The target is a YpoC-like domain-containing protein from Bacillales. The site is a largely helical surface, rich in charged side chains, with short strands and loops alongside.

Target sequence: MPIDGKRFDKEALSPYFTDWETKRETIEALYAQKDKRAAEKMRDAVEMYERLLELGGVETDVRSGREVYRLSPLNGDERLEFVKAKLTSHYAYVQLDALFGEMKKKAARLAVRLK

The binder is an antibody Fv, starting as: VH: EVQLVQSGAEVKKPGESLKISCQAFGYTFTSLRIEWIRQMPGQGLEWIGLISLIFGFTNYNENFKGQATLSADKSSSTAYLQWSSLKASDTAMYFCARRYRNYVTGGALEYWGQGTMVTVSS VL: DVVMTQTPLSLPVTPGEPASISCTSGQSLLSSNGINREHWYLQKPGQSPKLLIYKASNRASGVPDRFSGSGSGTDFTLKISRVEAEDVGVYFCSQRHFGPLTFGQGTKLEIK

Here is the predicted structure of the unmutated complex.
Amino acid sequence: MPIDGKRFDKEALSPYFTDWETKRETIEALYAQKDKRAAEKMRDAVEMYERLLELGGVETDVRSGREVYRLSPLNGDERLEFVKAKLTSHYAYVQLDALFGEMKKKAARLAVRLK
Amino acid sequence: EVQLVQSGAEVKKPGESLKISCQAFGYTFTSLRIEWIRQMPGQGLEWIGLISLIFGFTNYNENFKGQATLSADKSSSTAYLQWSSLKASDTAMYFCARRYRNYVTGGALEYWGQGTMVTVSS
Amino acid sequence: DVVMTQTPLSLPVTPGEPASISCTSGQSLLSSNGINREHWYLQKPGQSPKLLIYKASNRASGVPDRFSGSGSGTDFTLKISRVEAEDVGVYFCSQRHFGPLTFGQGTKLEIK
Repeated sequence: MPIDGKRFDKEALSPYFTDWETKRETIEALYAQKDKRAAEKMRDAVEMYERLLELGGVETDVRSGREVYRLSPLNGDERLEFVKAKLTSHYAYVQLDALFGEMKKKAARLAVRLK
Repeated sequence: EVQLVQSGAEVKKPGESLKISCQAFGYTFTSLRIEWIRQMPGQGLEWIGLISLIFGFTNYNENFKGQATLSADKSSSTAYLQWSSLKASDTAMYFCARRYRNYVTGGALEYWGQGTMVTVSS
Repeated sequence: DVVMTQTPLSLPVTPGEPASISCTSGQSLLSSNGINREHWYLQKPGQSPKLLIYKASNRASGVPDRFSGSGSGTDFTLKISRVEAEDVGVYFCSQRHFGPLTFGQGTKLEIK
């Protein structure tokens, strides 16, 4: 039987999570050096995170009838807005790393549930 | 459904301060995030800033830093815009708005209050 | 800040005729993931703005299919295939990529 009859493909997400793990050390080092390129790399990482939101697909929130991202962490839209507004701060990196980790866990749980 | 209800119109004199409110109704909010936009008579829309209670986070349009102060009360689901030392040029309609949670709309503002007209005159 | 420039600023239209509004941004609104963070709002006389189109081409809930958005990067267009009397108002494009939310100057659509 198909594992993802609802258009969820966990394998399509794996390269993005791997790419984050590869690049996060570079970003951490740039912040430690107070290198302004940290913000530029964080901007690229935010776009990668947003791509993951799209690839994870949407579901209808029964209360509002609105589409919501299946992989968005708790308060993810607000937390991401903070990251975007504070790209020069290492605190934005800490928050983005948390968002990636939480999303990865949600993806694993969703893949199991949909089998 | 979500509804944003703003406080009523105000008439002010130059030098007075302003505090207007935006109360959210509908399903339970897990966080309060409100953006503020003003529209001077016959003119376009200007973003003032946003507030979110989860981080105590505010983000202001640079043009309004030092004039606008955003605050909120989570227990009443109410956001406030304060404006110090009003000028006649601050005469405008003031809107609160918010995006939907988990914003698949790319940050678009889906919910708008009815507006609060503020008139500043001698 | 990203400047949004609308053309025209005034748009008188005969009912039943098409209308087109252009919006140009000062820098690309296309993210590397293929999403344009450009939106359109309609403010009818005496009302609050309402979301019309989001992410360049998606109609918001309840928006008639005579409205369509298109474009990518720096150039965006809102089209109304057949203008009706209820379409009167001011149309604003906007962006929210990084930085402050910014709006175009507005296009006042009116029946001539």

Binder residues always carry a VH or VL label here, and unlabelled residues belong to the target. Numbering runs sequentially along each chain rather than by an antibody scheme. All structures and binding effects are computed predictions, not experimental findings.

Problem: Round 1 tries VH N59L + VH Y100N. VH N59 grazes A85, while VH Y100 hydrogen-bonds to D61 and S64 and leans on R66. Is predicted binding tighter or looser than at the start?

Solution: Far looser, with no reliable pose. Asparagine may be too short to replace the tyrosine, though either mutation could be responsible.

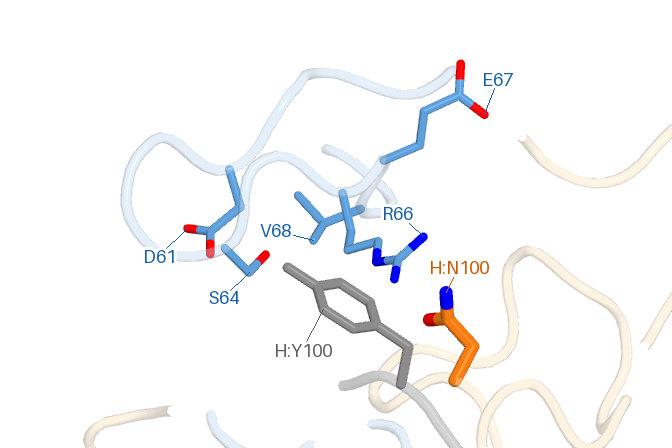
VH Y100N near D61, S64 and R66, with the old side chain gray, the new one orange and target residues blue. These views use one predicted model apiece and draw its polar contacts as dashes; the text follows the consensus of the predictions, so the two can differ.

Problem: Round 2 tries VH S52R + VH F57Q + VL S32Q. The VH serine hydrogen-bonds to E78, the VL serine to E47, and the phenylalanine rests against E81, F82 and K86. Is the modelled effect enhancing, neutral or detrimental?

Solution: Strongly detrimental, and the binder cannot be placed with confidence. Longer side chains may crowd the serines' positions, and glutamine gives up aromatic packing.

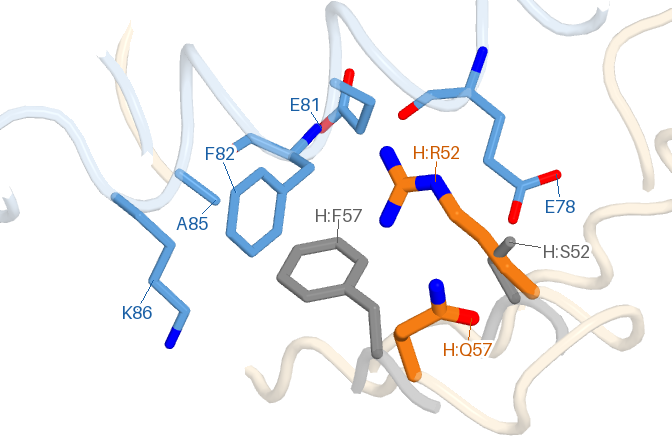
VH F57Q + VH S52R laid onto the earlier pose, near E78, E81, F82 and K86.

Problem: Round 3 tries VL K55T + VL F98H. The lysine forms a salt bridge with E54, and the phenylalanine sits among R43, V46, K84 and L87. Should we expect a boost in binding?

Solution: No, expect a steep decline. No dependable pose emerges, plausibly because a charge pair is removed while a more polar ring faces a greasy patch.

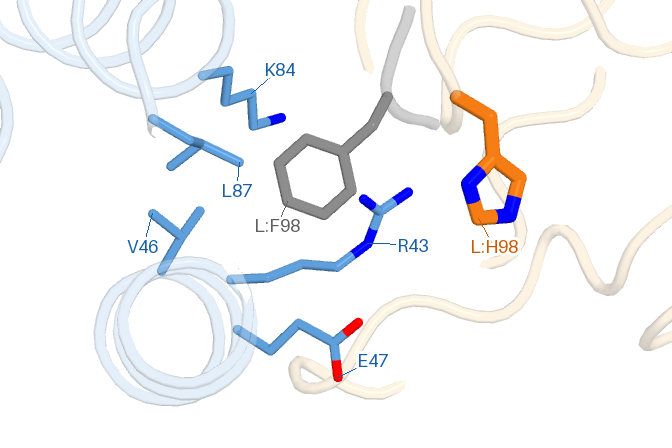
VL F98H laid onto the earlier pose, near R43, V46, K84 and L87.

Problem: Round 4 tries VH S52D + VL F98I, replacing the serine bonded to E78 and the ring beside V46 and L87. The claim is that predicted binding improves. Agree or disagree?

Solution: Disagree; it is predicted to be far worse, with no settled pose. Aspartate may repel E78, and isoleucine may fill the ring's space poorly.

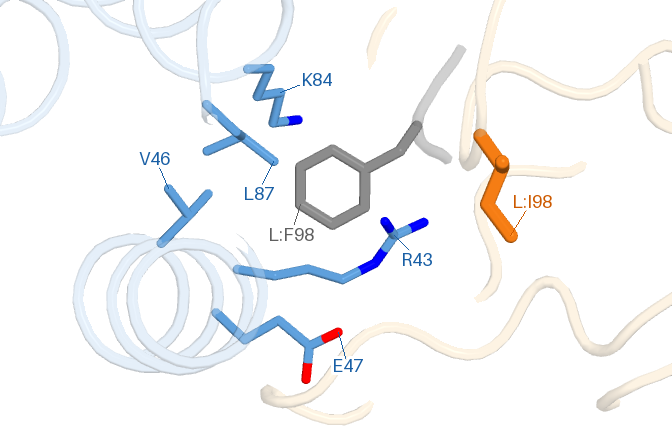
VL F98I laid onto the earlier pose, near R43, V46, K84 and L87.

Problem: Round 5 tries VL S31Y + VL H97E. The serine lies against E47, which the histidine only brushes. What is the expected affinity change?

Solution: A large predicted decrease, without a trustworthy pose. Extra bulk and a negative charge near E47 are both suspects. The starting design remains the best so far.

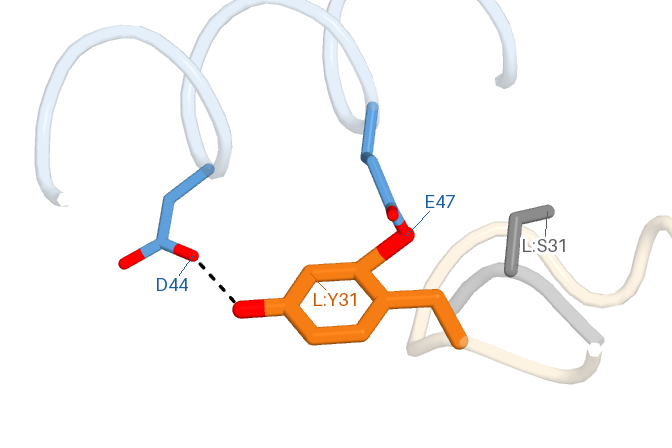
VL S31Y near D44 and E47.

Problem: Round 6 tries VH Y100H + VH Y103S + VL N33F. VH Y100 contacts D61, S64 and R66, and VH Y103 rests on D77. VL N33 bonds to the E47 backbone and touches R51. Does the modelled grip tighten or loosen?

Solution: It tightens greatly in the model, and all three mutations carry forward. VL F33 spreads across Y16, E47, M48 and R51, probably burying more nonpolar surface. VH H100 keeps S64 and R66, while VH S103 makes only glancing contacts. Nearby, VH N102 gains hydrogen bonding to the Y69 backbone and VH V104 reaches V58, suggesting that smaller side chains let CDR-H3 settle against the strands. The individual contributions cannot be separated.

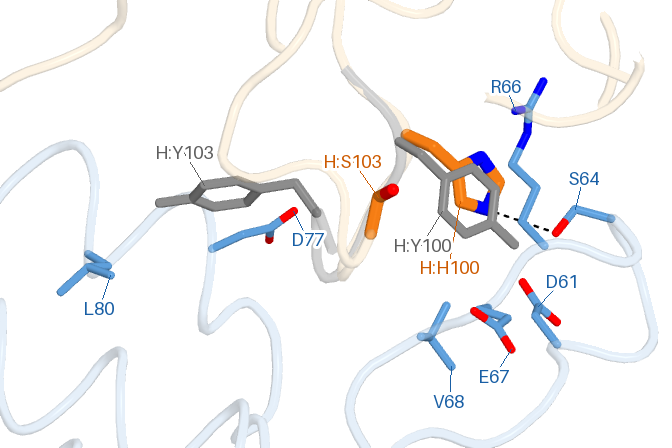
VH Y100H + VH Y103S near D61, S64, R66 and D77.

Problem: Round 7 tries VH Y111H + VL R37N + VL K55Y. The tyrosine hydrogen-bonds to R66, the arginine pairs with E47 and E50, and the lysine pairs with E54 and bonds to Y69. How should we classify the predicted effect?

Solution: Severely detrimental, leaving no credible pose. Removing positive charges that face a row of glutamates is the likeliest cause.

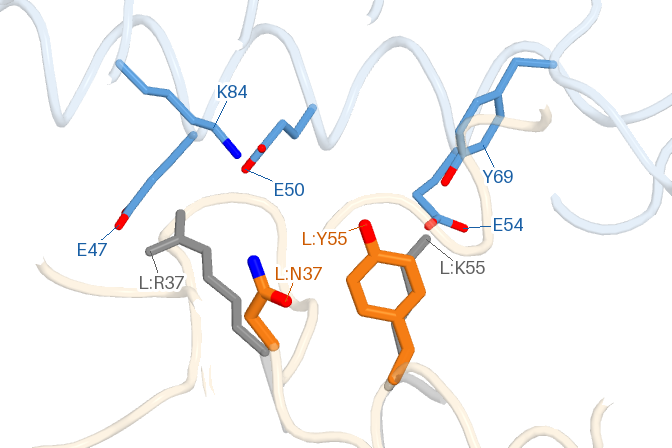
VL K55Y + VL R37N laid onto the earlier pose, near E47, E50, E54 and Y69.

Problem: Round 8 tries VL S31T + VL Y54W + VL F98P. The serine touches E47, the framework tyrosine skims E67, and the phenylalanine covers R43, V46, K84 and L87. Is a boost likely?

Solution: No, expect a sharp decline. VL T31 still meets E47, but neither VL W54 nor VL P98 holds a lasting contact. Losing the ring's packing probably matters.

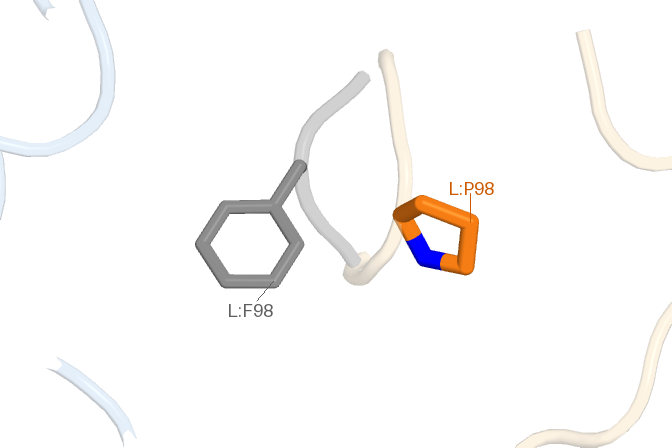
VL F98P, with the old binder laid onto the new pose.

Problem: Round 9 tries VL A60F + VL R96K. The alanine has no consistent partner, and the arginine forms a salt bridge with E81. Would you agree that this variant should bind better?

Solution: Agreed, it is predicted to bind better, and both mutations are kept. VL F60 now lies against R66, while VL K96 preserves the salt bridge. Aromatic rings pair well with arginine, so the added contact is a plausible, though unisolated, source of the gain.

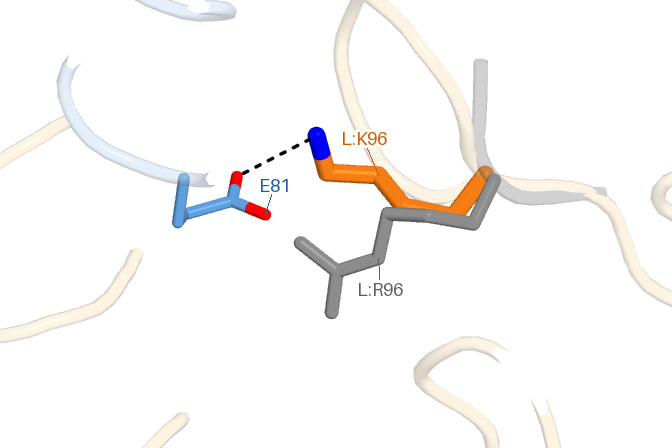
VL R96K near E81.

Problem: Round 10 tries VH S52L + VH R99P. By now the serine only grazes E78, while the arginine pairs with E81. Which way is affinity expected to move?

Solution: An increase is predicted, making this the best design so far. VH L52 nestles against E81 and F82, and VH P99 brushes E78. VH L32 and VH R33 gain contacts with E78, the latter including a salt bridge, although VH S31 lets go of E78 and VH Y27 of R63. The new packing and charge pairing seem to outweigh the losses.

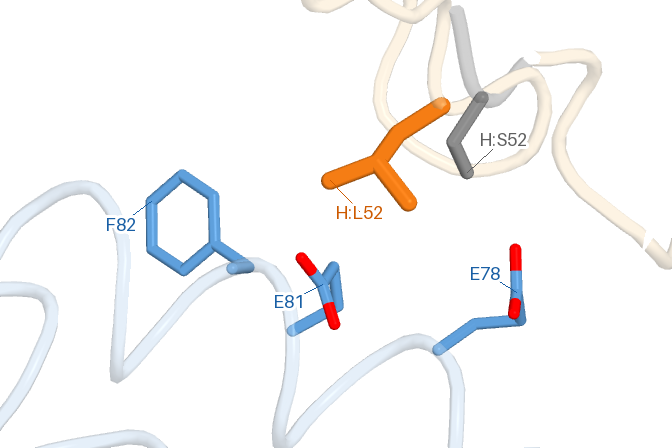
VH S52L near E78, E81 and F82.

Problem: Round 11 tries VH L52A + VH S103W. The leucine presses on E81 and F82, and the serine skims E67, V68 and Y69. Is computed binding tighter or looser?

Solution: Much looser, the model says. Both new residues make only faint contacts. VH H100 loses its bonds to D61 and S64, and VH V104 its backbone bond to E67. Alanine probably leaves a gap, while tryptophan may displace CDR-H3.

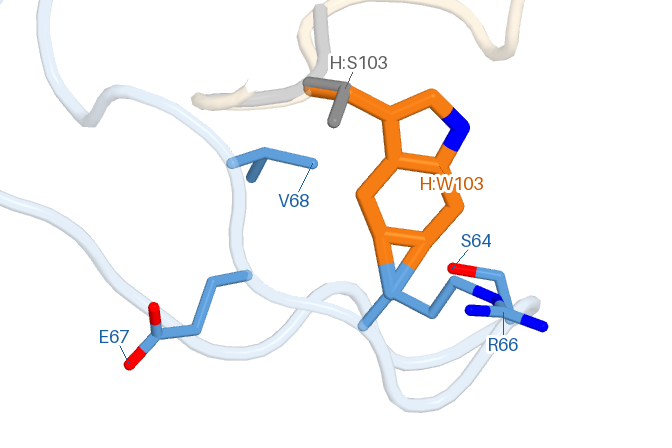
VH S103W near S64, R66, E67 and V68.

Problem: Round 12 tries VH L32G + VH L50R + VH P99T. The leucines rest on E78 and E81 respectively, and the proline grazes E78. Enhancing, neutral or detrimental?

Solution: About neutral in the prediction, so none is kept. VH R50 finds no stable partner, VH T99 brushes D77, and VH R33 loses E78. New backbone bonds to E78 from VH G32, VH L53 and VH I54 may compensate.

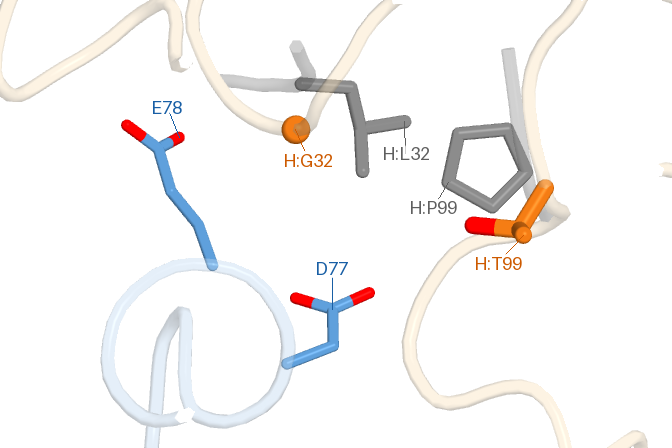
VH L32G + VH P99T near D77 and E78.

Problem: Round 13 tries VH R101Y + VL F33M + VL F98L. The arginine lightly touches V68, N75 and D77. VL F33 spans Y16, E47, M48 and R51, and VL F98 covers the patch around V46 and L87. Should we expect stronger binding?

Solution: No, expect a decline. VH Y101 stays peripheral, VL M33 misses Y16, and VL L98 merely grazes R43. Some VH contacts also go, including VH H100 with D61. Hydrophobicity alone apparently cannot replace the two broad rings.

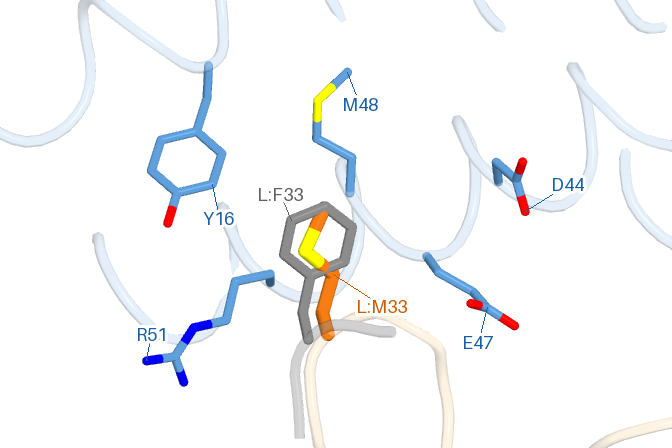
VL F33M near Y16, E47, M48 and R51.

Problem: Round 14 tries VL S31T + VL I35L. The serine contacts E47, and the isoleucine lies against E50 and E54. Suppose we claim better predicted binding. Agree or disagree?

Solution: Disagree; it is predicted to be about equal, and the best design so far stands. Both replacements keep the same partners, which likely explains their tolerance. This also hints that VL S31T is not the trouble in round 8.

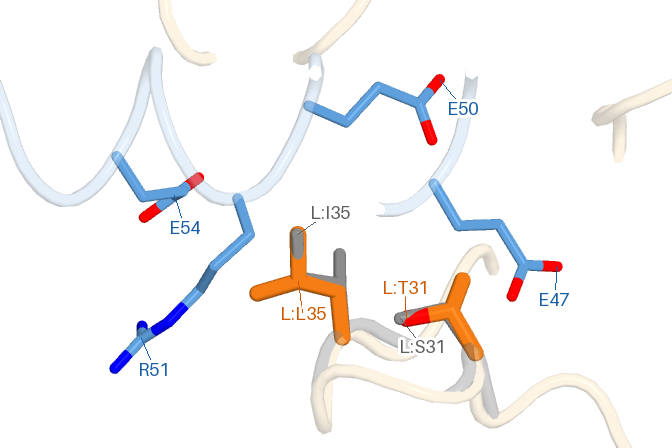
VL I35L + VL S31T near E47, E50, R51 and E54.

Problem: Round 15 tries VH F55T + VL S31R + VL H97I. The phenylalanine sits against R79, F82 and Q95, the serine meets E47, and the histidine brushes K84. What affinity change is expected?

Solution: A predicted decrease. VH T55 has no lasting contact, and neighbouring VH I54 loses E78. VL I97 still brushes K84. VL R31 adds a salt bridge to E47, but that seems too little to repay the lost packing.

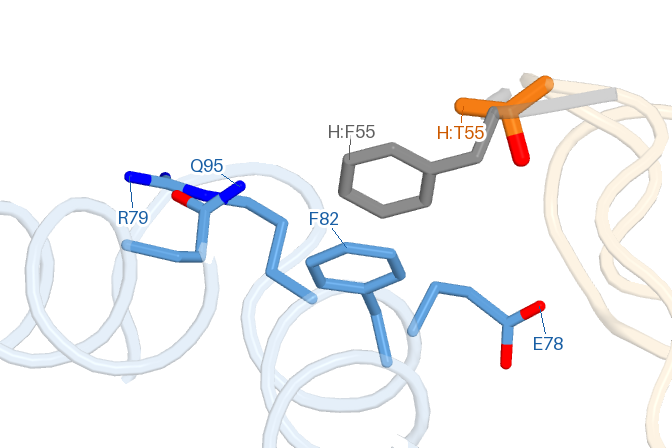
VH F55T near E78, R79, F82 and Q95.

Problem: Round 16 tries VH H100Y + VH E110L + VL F33V. The histidine bonds to D61 and S64, the glutamate pairs with R66, and the phenylalanine spans Y16, E47, M48 and R51. Does the variant bind more tightly or more loosely in the model?

Solution: More loosely, by prediction. VH Y100 keeps S64 and R66 but misses D61, VH L110 gives up the salt bridge, and VL V33 reaches neither Y16 nor M48. VL R37 also loses its bridge to E47. Any of these losses could contribute.

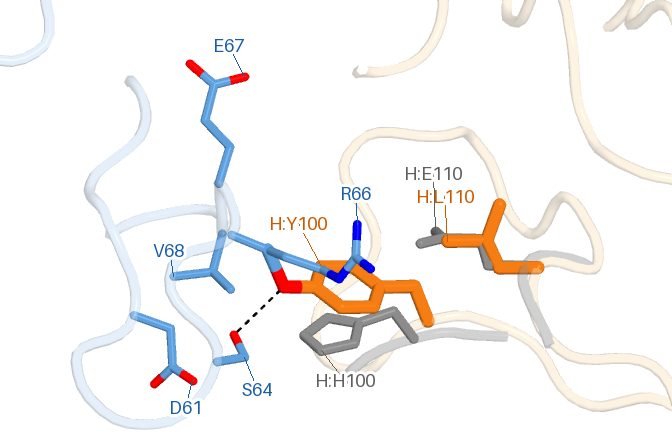
VH H100Y + VH E110L near D61, S64 and R66.

The overall best is the round 10 design, predicted to bind far better than the start, with a confidently modelled interface. It carries VH S52L + VH R99P + VH Y100H + VH Y103S + VL N33F + VL A60F + VL R96K.

Final sequence: VH: EVQLVQSGAEVKKPGESLKISCQAFGYTFTSLRIEWIRQMPGQGLEWIGLILLIFGFTNYNENFKGQATLSADKSSSTAYLQWSSLKASDTAMYFCARPHRNSVTGGALEYWGQGTMVTVSS VL: DVVMTQTPLSLPVTPGEPASISCTSGQSLLSSFGINREHWYLQKPGQSPKLLIYKASNRFSGVPDRFSGSGSGTDFTLKISRVEAEDVGVYFCSQKHFGPLTFGQGTKLEIK

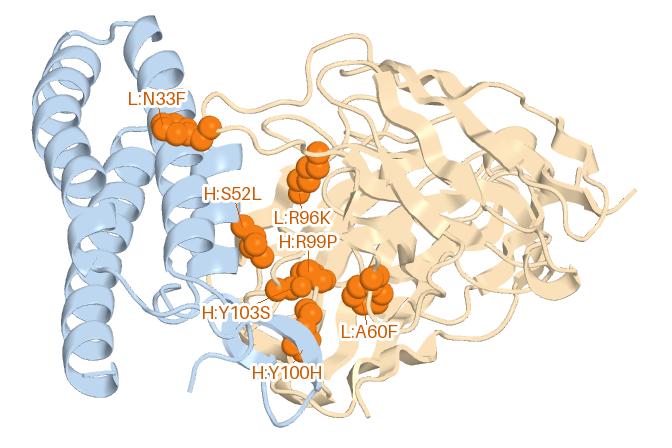
The whole final complex, with the target pale blue, the binder pale orange and side chains that differ from the start as orange spheres.

So what does this target want? Since mutations always arrive in groups, each preference is an inference. The predictions favor broad nonpolar side chains on the patches between its charges: phenylalanine at VL 33 against Y16 and M48, at VL 98 against V46 and L87, and at VH 55 and VH 57 around F82, with leucine at VH 52 beside them. They also favor matched charges, with VL R37 and VL K55 facing E47, E50 and E54, and VH R33 and VL K96 facing the acidic pair E78 and E81. R66 is well served by VH E110 and a ring at VL 60.

Along the strands, the predictions favor histidine at VH 100 and a small residue at VH 103, with VH N102 and VH V104 making backbone bonds. They argue against swapping the key phenylalanines for aliphatic or polar residues, putting a charged or tiny side chain at VH 52, adding bulk at VH 103, or stripping the positive VL charges that face the glutamates.